Walking a nanobody across the helices of Fumarase D

The target is Fumarase D from Enterobacterales, a small protein that may be shown here as one domain of a longer chain.

Target sequence: MDYENNEEEAAMLANAIGIAVVRLIANGVTISRDNLSDELERTRRELGNVIGKAVNRDAAQLVRRGK

The binder is a nanobody of 122 residues, numbered sequentially along the chain shown.

Starting design: QVQLQESGGGLVQAGGSLRLSCAASGTIDSDNVMGWYRQAPGKERELVAGIVPDDDTFYADSVKGRFTISRDNAKNTVYLQMNSLKPEDTAVYYCAVSPFFLRLLGGSNVYWGQGTQVTVSS

Modelled complex:
């Protein structure tokens, strides 16, 4: 039960991070912690639904706290 | 360990106002998402409002325009200003805190307060 919730949560976060990376590459922007977290927060601000906002906000937090 | 203390509940006539407060203490930082849930008798606990550290807010449709959530990061305190109260707003209101926005929205793996009763008489 916790495993399934963690897996679904992780999949949503991974999808958001992956899309952000693809966008950085497409725009010729260096893939870095700062650029990735900024892209995720930009996506959060553009989205009109609360789930999408939450996914991208949590993903940006994970990227910022990663080493 | 996070401890949450709600206050500000009570009895009020329809059309009246109340302001709820929830002070967080313990191992907490400014990155937490905070919000309010409520549970009426015989109903499931439902999300009312939430606030993200950069002050982005969200509300249930049933309270939009009437309730306002705000926070004081220095005091780790979240507030819910409830205006134009209706009898259907009667419920126990619970403060909720999480480092993750998704968990606050889902109401799982969050820190909960003990609840404060709000009763709106007609």
């Amino acid at each position: 039960m916790d495993y399934e919730n963690n897996e679904e949560e992780a999949a949503m976060l991974a999808n958001a991070i992956g899309i952000a990376v693809v966008r950085l590459i497409a725009n010729g922007v260096t893939i870095s912690r700062d650029n990735l977290s900024d892209e995720l927060e930009r996506t959060r601000r553009e989205l009109g639904n609360v789930i999408g906002k939450a996914v991208n906000r949590d993903a940006a937090q994970l990227v910022r706290r990663g080493k | 360990q996070v401890q949450l203390q709600e206050s500000g509940g009570g009895l009020v006539q329809a059309g009246g106002s109340l302001r709820l407060s929830c002070a967080a203490s313990g191992t907490i930082d400014s990155d937490n998402v905070m919000g309010w849930y409520r549970q009426a008798p015989g109903k499931e606990r439902e999300l009312v409002a939430g606030i993200v550290p950069d002050d982005d807010t969200f509300y249930a449709d049933s309270v939009k325009g009437r309730f306002t959530i705000s926070r004081d990061n220095a005091k780790n305190t979240v507030y819910l200003q409830m205006n134009s109260l209706k009898p259907e707003d009667t419920a126990v209101y619970y403060c909720a805190v999480s480092p993750f926005f998704l968990r606050l929205l889902g109401g799982s793996n969050v820190y909960w307060g003990q609840g404060t009763q709000v009763t709106v008489s007609s």

The nanobody sits on a helical face of the target, touching it with all three of its binding loops, the CDRs. Its acids face target bases: Asp29 and Asp31 in CDR1 pair with Arg65, while Asp54 and Asp56 in CDR2 pair with Arg44, and Asp56 also with Lys53. Phe58 at the edge of CDR2 packs on Val50. In CDR3, Phe101, Leu102 and Leu105 cover a greasier strip around Val50, Ala54 and Val55, and Arg103 pairs with Glu9. Everything below, structures and outcomes alike, is a structure prediction model's opinion of the interface, not a laboratory measurement. Each design is compared with the parent, meaning the best design so far.

The first design combines D56L in CDR2 with V110S in CDR3. In the parent, Asp56 forms salt bridges with the target's Arg44 and Lys53, while Val110 has no steady contact. The binding call for the pair is a prediction: much weakened relative to the parent, which stays as it was. The model finds no dependable placement for either new residue. A likely factor is that leucine cannot replace the lost negative charge opposite two bases.

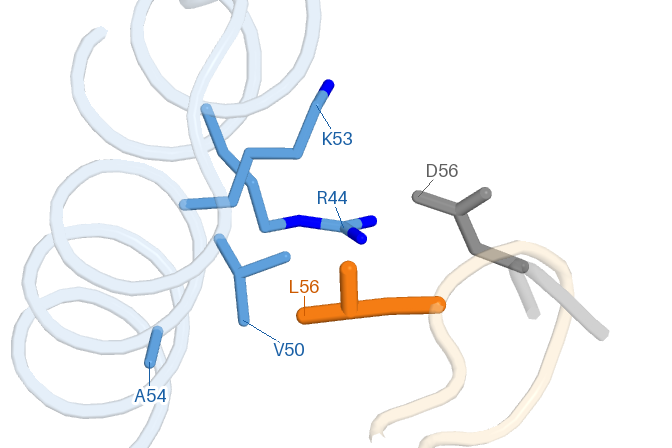
Close-up of D56L near target residues Arg44, Val50, Lys53 and Ala54, with the old side chain gray, the new one orange and the target blue. These views use one predicted model apiece and draw its polar contacts as dashes; only those that persist from model to model count as bonds in the text.

Next come two CDR3 replacements, F101L and L102D. Phe101 packs on Val50, Lys53, Ala54 and Arg57, Leu102 on Met12, Ala54 and Val55, and the backbone of each hydrogen-bonds to Asp58. Together they seem, by prediction, to hurt binding badly, and the parent is kept. The new contacts cannot be read reliably. Putting a charged aspartate where leucine met greasy side chains probably costs something, though the pair is not separated.

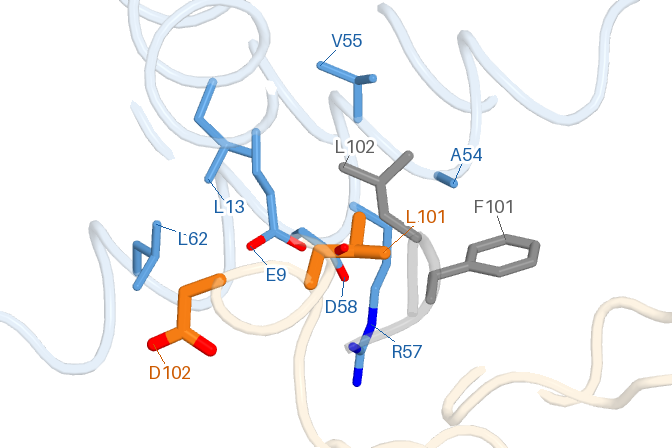
F101L and L102D laid onto the earlier design's pose, near target residues including Glu9, Ala54, Val55 and Asp58.

The third design carries D31Y, V52P and D54S. Asp31 pairs with Arg65 and also bonds to Arg57 and Gln61; Val52 only grazes Arg44 and Arg57; Asp54 pairs with Arg44. The trio is worth a look because it greatly impairs predicted binding, so the parent remains. No trustworthy pose emerges. Two acids facing arginines are gone, which plausibly weakens the charge match.

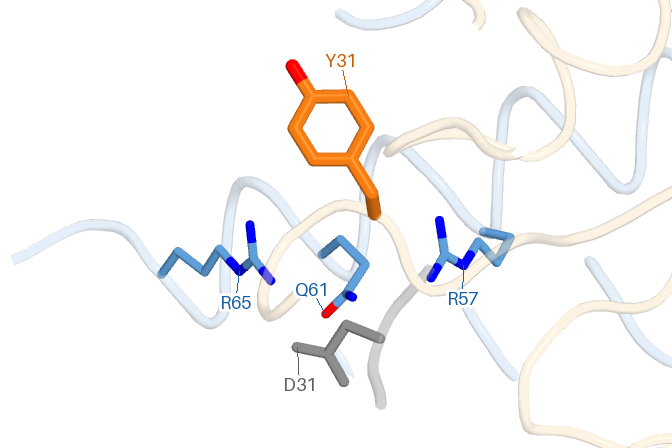
D31Y laid onto the earlier design's pose, near target residues Arg57, Gln61 and Arg65.

V52P returns, now with P53W beside it. Both parent residues make only slight contact, Val52 with Arg44 and Arg57, Pro53 with Arg57. Carrying the pair, the complex is predicted to be less stable than the parent, a plain loss, and the parent stands. The new residues touch the target as lightly as the old ones. The change shows in CDR3, where Phe101 loses its packing on Val50, Lys53 and Arg57 while Leu102 gains Glu9 and Leu13. Perhaps the bulky tryptophan disturbs its neighbors.

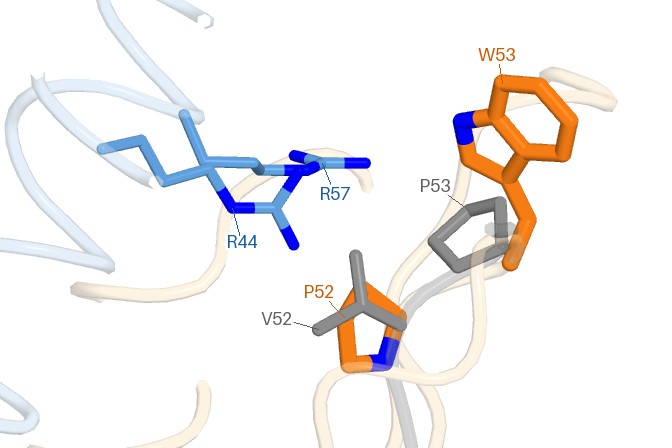
Close-up of V52P and P53W near target residues Arg44 and Arg57.

Three CDR2 replacements follow: P53T, D54E and D56L. Pro53 grazes Arg57, Asp54 pairs with Arg44, and Asp56 pairs with Arg44 and Lys53. By the model's reckoning, the triple variant is a far weaker binder than the parent, which is retained. Its contacts are unresolved. D54E preserves charge, so the loss of Asp56's charge is the likelier problem, though this design cannot prove it.

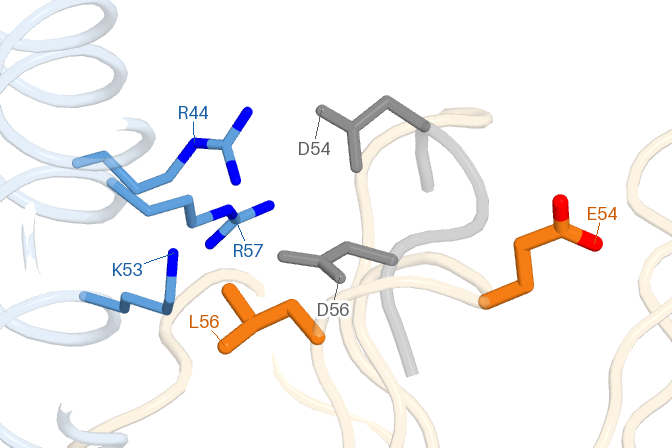
Close-up of D54E and D56L near target residues Arg44, Lys53 and Arg57.

The next design pairs V52L in CDR2 with S108R in CDR3. Val52 barely reaches Arg44 and Arg57, and Ser108 has no steady contact. The binding call is improved relative to the parent, again as a prediction, so both replacements are carried forward. Leu52 now packs on both arginines, and Arg108 forms a salt bridge with Glu9, although Leu102 and Leu105 each give up a contact. A longer side chain and a new opposite charge both plausibly help.

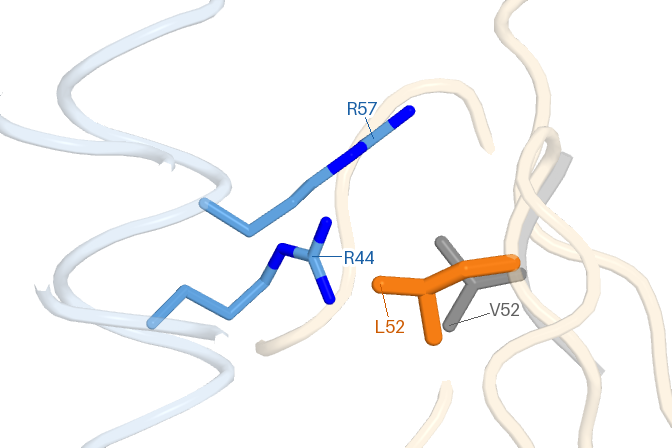
Close-up of V52L near target residues Arg44 and Arg57.

On this new parent, P53D is combined with D56L. Pro53 still only grazes Arg57, and Asp56 holds Arg44 and Lys53. The pair seems to help predicted binding, and it too is carried forward. Asp53 pairs with Arg44, Asp55 now pairs with Arg44 and Lys53, and Leu56 packs on Lys53 and Arg57. Unlike the earlier designs with D56L, this one adds an acid next door, which may make up for the charge removed.

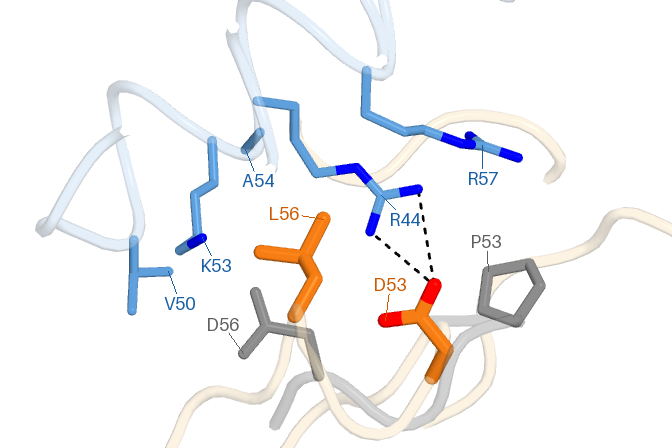
P53D and D56L, with the old binder laid onto the new pose, near target residues Arg44, Lys53 and Arg57.

Now D53V and R108V are made together. Asp53 pairs with Arg44; Arg108 pairs with Glu9, and its side chain also hydrogen-bonds to the backbone of Glu4. The combination is worth a look because it strongly impairs predicted binding, and the parent is unchanged. The model gives no reliable placement. Valine can form neither salt bridge, a simple candidate for the loss.

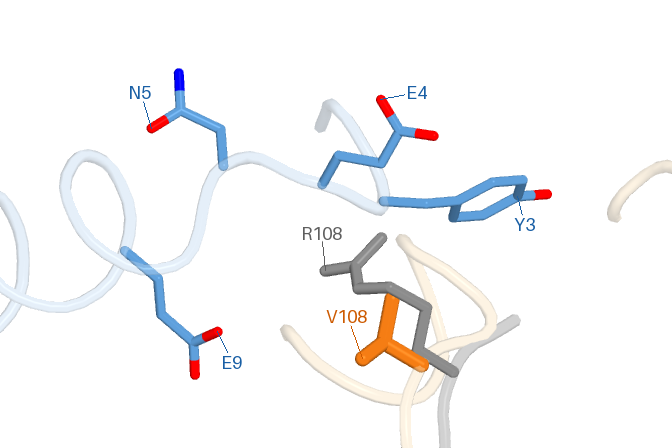
Close-up of R108V near target residues Tyr3, Glu4, Asn5 and Glu9.

D53T comes with P99L. Asp53 pairs with Arg44, while Pro99 packs on Arg65 and its backbone hydrogen-bonds to Arg57. Carrying both, the complex is predicted to be much less stable than the parent, which is kept. Leu99 retains the old contacts and adds Gln61, but Thr53 touches nothing steadily, and Asp55 loses Lys53. The missing acid at 53 is the more natural suspect.

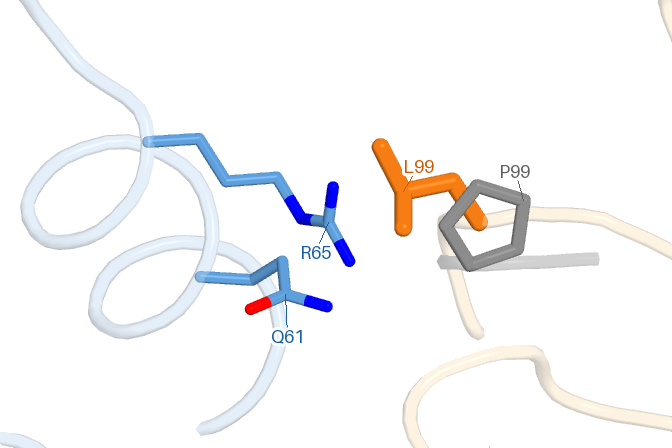
Close-up of P99L near target residues Gln61 and Arg65.

Three CDR3 positions change at once: F101P, L102I and L105M. Phe101 now packs on Ala54, Leu102 on Glu9, Ala54, Val55 and Asp58, and both backbones bond to Asp58; Leu105 merely brushes Ile51. By the model's reckoning, this variant is a far weaker binder than the parent, which remains. No contacts can be trusted. Proline lacks a backbone N–H and stiffens a loop, a possible cause among the three.

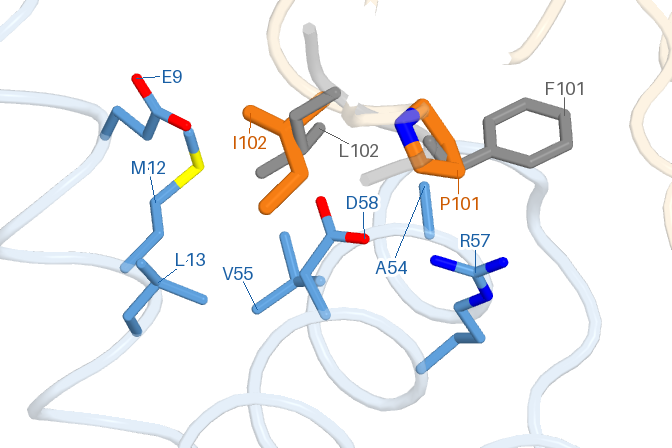
Close-up of F101P and L102I near target residues including Glu9, Ala54, Val55 and Asp58.

F58Q and F101H are tried next. Phe58 packs on Val50, and Phe101 on Ala54 with its backbone bonded to Asp58. The binding call, a computed one, is much weakened relative to the parent, so neither is kept. The interface is left unresolved. Both replacements are more polar than phenylalanine, which probably suits the greasy Val50 and Ala54 less well.

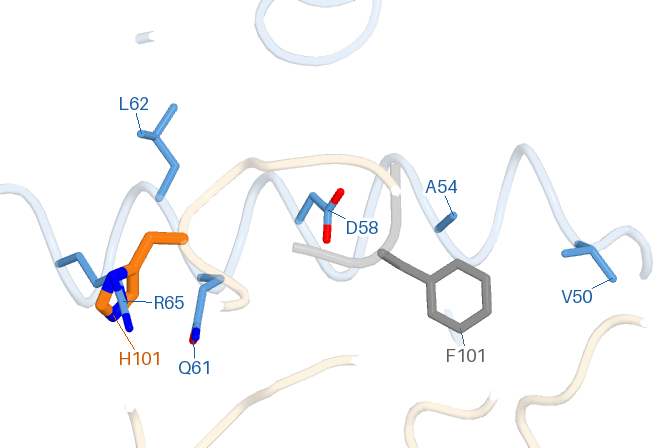
F101H laid onto the earlier design's pose, near target residues including Val50, Ala54 and Asp58.

The following design holds L56Q, P99Q and N109R. Leu56 packs on Lys53 and Arg57, Pro99 on Arg65 with a backbone bond to Arg57, and Asn109 grazes Asp2. The trio seems to hurt predicted binding severely, and the parent stays. Gln99 even gains a hydrogen bond to Arg65, but Gln56 loses Arg57, Arg109 finds no steady partner, and the whole pose shifts. The salt bridges are reshuffled rather than simply lost, so the contacts do not clearly explain the size of the drop.

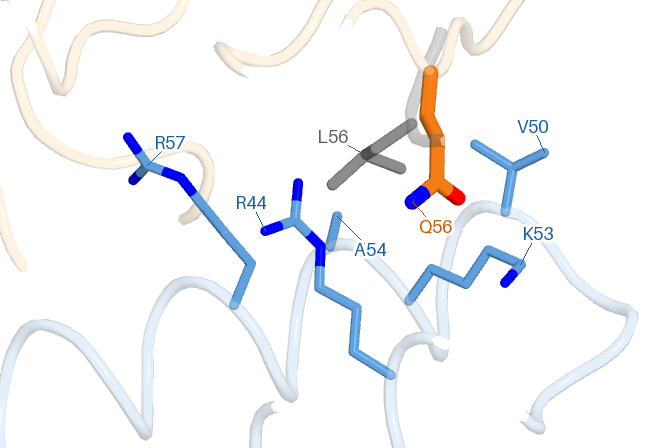
Close-up of L56Q near target residues Arg44, Val50, Lys53, Ala54 and Arg57.

P99L reappears, with F101V and R103E. Pro99 and Phe101 have the contacts just described, and Arg103 pairs with Glu9. The trio is worth a look because it improves predicted binding to the target, and all three are carried forward. Leu99 and Val101 keep their predecessors' packing and backbone bonds, while Glu103 has no steady contact. Arg108 still pairs with Glu9, which may be why Arg103 can be spared; the contacts do not show where the gain arises.

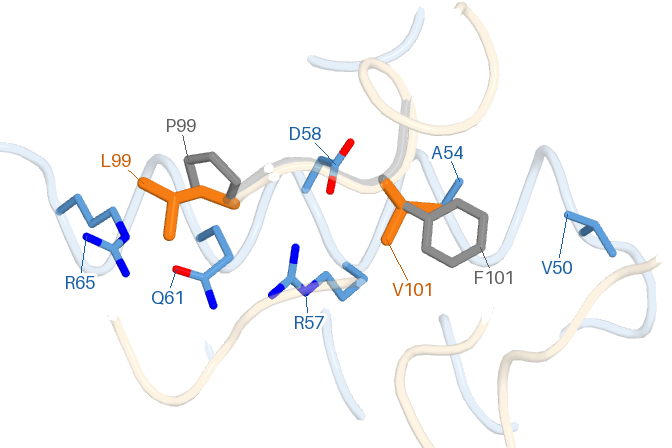
Close-up of P99L and F101V near target residues including Ala54, Arg57, Asp58 and Arg65.

From this parent, D53S, D55Q and L102F are made. Asp53 pairs with Arg44, Asp55 with Arg44 and Lys53, and Leu102 packs on Glu9, Ala54, Val55 and Asp58. Carrying them, the complex is predicted to be far less stable than the parent, which is retained. Phe102 keeps most of its contacts, trading Ala54 for Met12, but Ser53 has no steady contact and Gln55 only grazes Lys53. Losing two acids opposite bases is the likeliest reason.

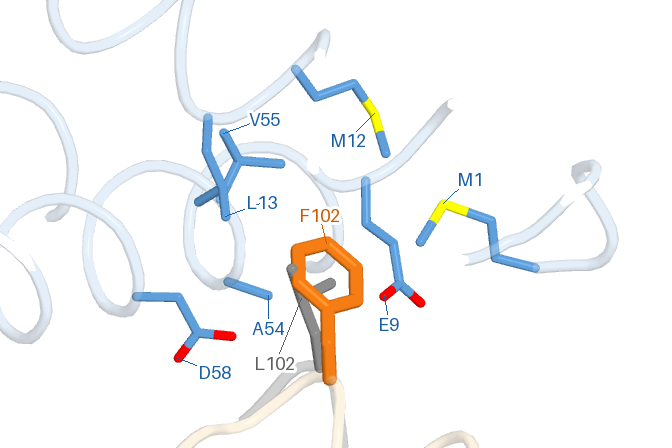
Close-up of L102F near target residues including Glu9, Met12, Ala54, Val55 and Asp58.

N32G, L52F and L105T span all three loops. Asn32 grazes Arg57, Leu52 packs on Arg57, and Leu105 on Val50. By the model's reckoning, this variant is a much weaker binder than the parent, which stands. Phe52 packs widely, on Val50, Lys53, Ala54 and Arg57, yet Asp55 loses its salt bridges and Thr105 its packing. The larger ring may crowd the acid's place.

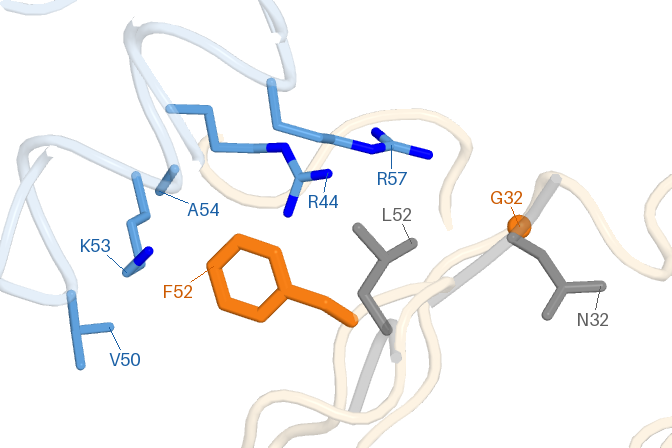
Close-up of N32G and L52F near target residues Arg44, Val50, Lys53, Ala54 and Arg57.

L56Q returns with F100E and V101T. Leu56 packs on Lys53, Phe100 on Asp58, Gln61 and Leu62, and Val101 on Ala54 with a backbone bond to Asp58. The binding call is predicted to be much weakened relative to the parent, and nothing is carried forward. The pose cannot be trusted. Glutamate near Asp58 brings like charges together, a plausible penalty.

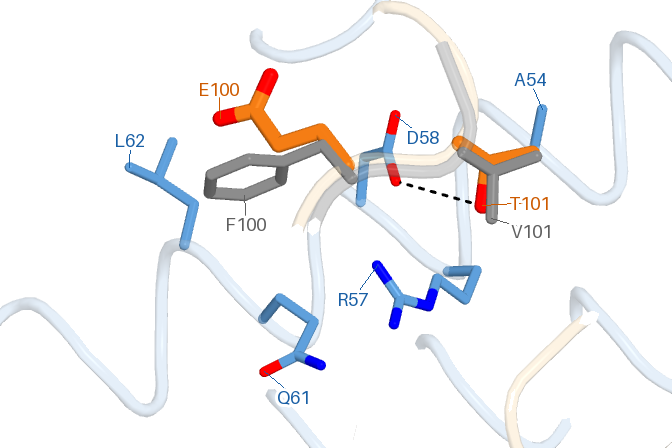
Close-up of F100E and V101T near target residues Ala54, Arg57, Asp58, Gln61 and Leu62.

The best design is therefore the parent that gained P99L, F101V and R103E, on top of V52L, S108R, P53D and D56L. It is predicted to be a far stronger binder than the start.

Final design: QVQLQESGGGLVQAGGSLRLSCAASGTIDSDNVMGWYRQAPGKERELVAGILDDDLTFYADSVKGRFTISRDNAKNTVYLQMNSLKPEDTAVYYCAVSLFVLELLGGRNVYWGQGTQVTVSS

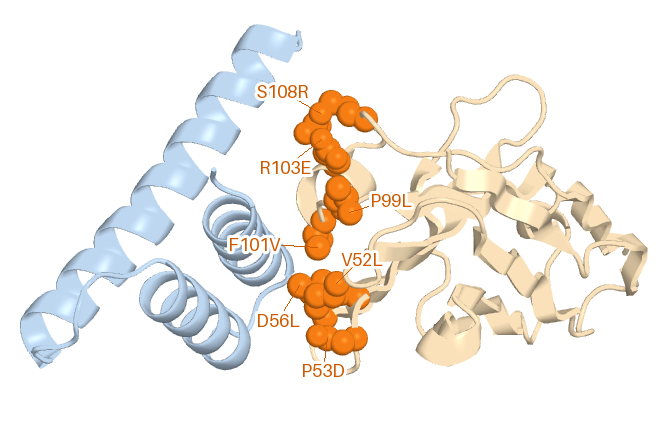
The whole final complex, with the target pale blue, the binder pale orange and the side chains that differ from the start as orange spheres.

What does this target want from a binder? The predictions favor acids at 53 and 55, facing Arg44 and Lys53; every design that removes Asp53 falls sharply, though always with other replacements. Leucine at 56 is favored only alongside Asp53, and glutamine there fares poorly in both combinations that include it. Leucine at 52 suits Arg57, whereas proline and phenylalanine appear only in losing combinations. Across the greasy strip, the predictions favor Phe58, Phe100, Leu102 and Leu105, with a compact, nonpolar valine at 101 and leucine at 99. Arginine at 108 answers Glu9, and with it in place, position 103 seems free to give up its own arginine. The things to avoid are stripping acids from CDR2 without a substitute nearby, and placing polar or charged side chains against Val50, Ala54 and Val55. Since replacements nearly always came in groups, these are leanings for each position, not isolated effects.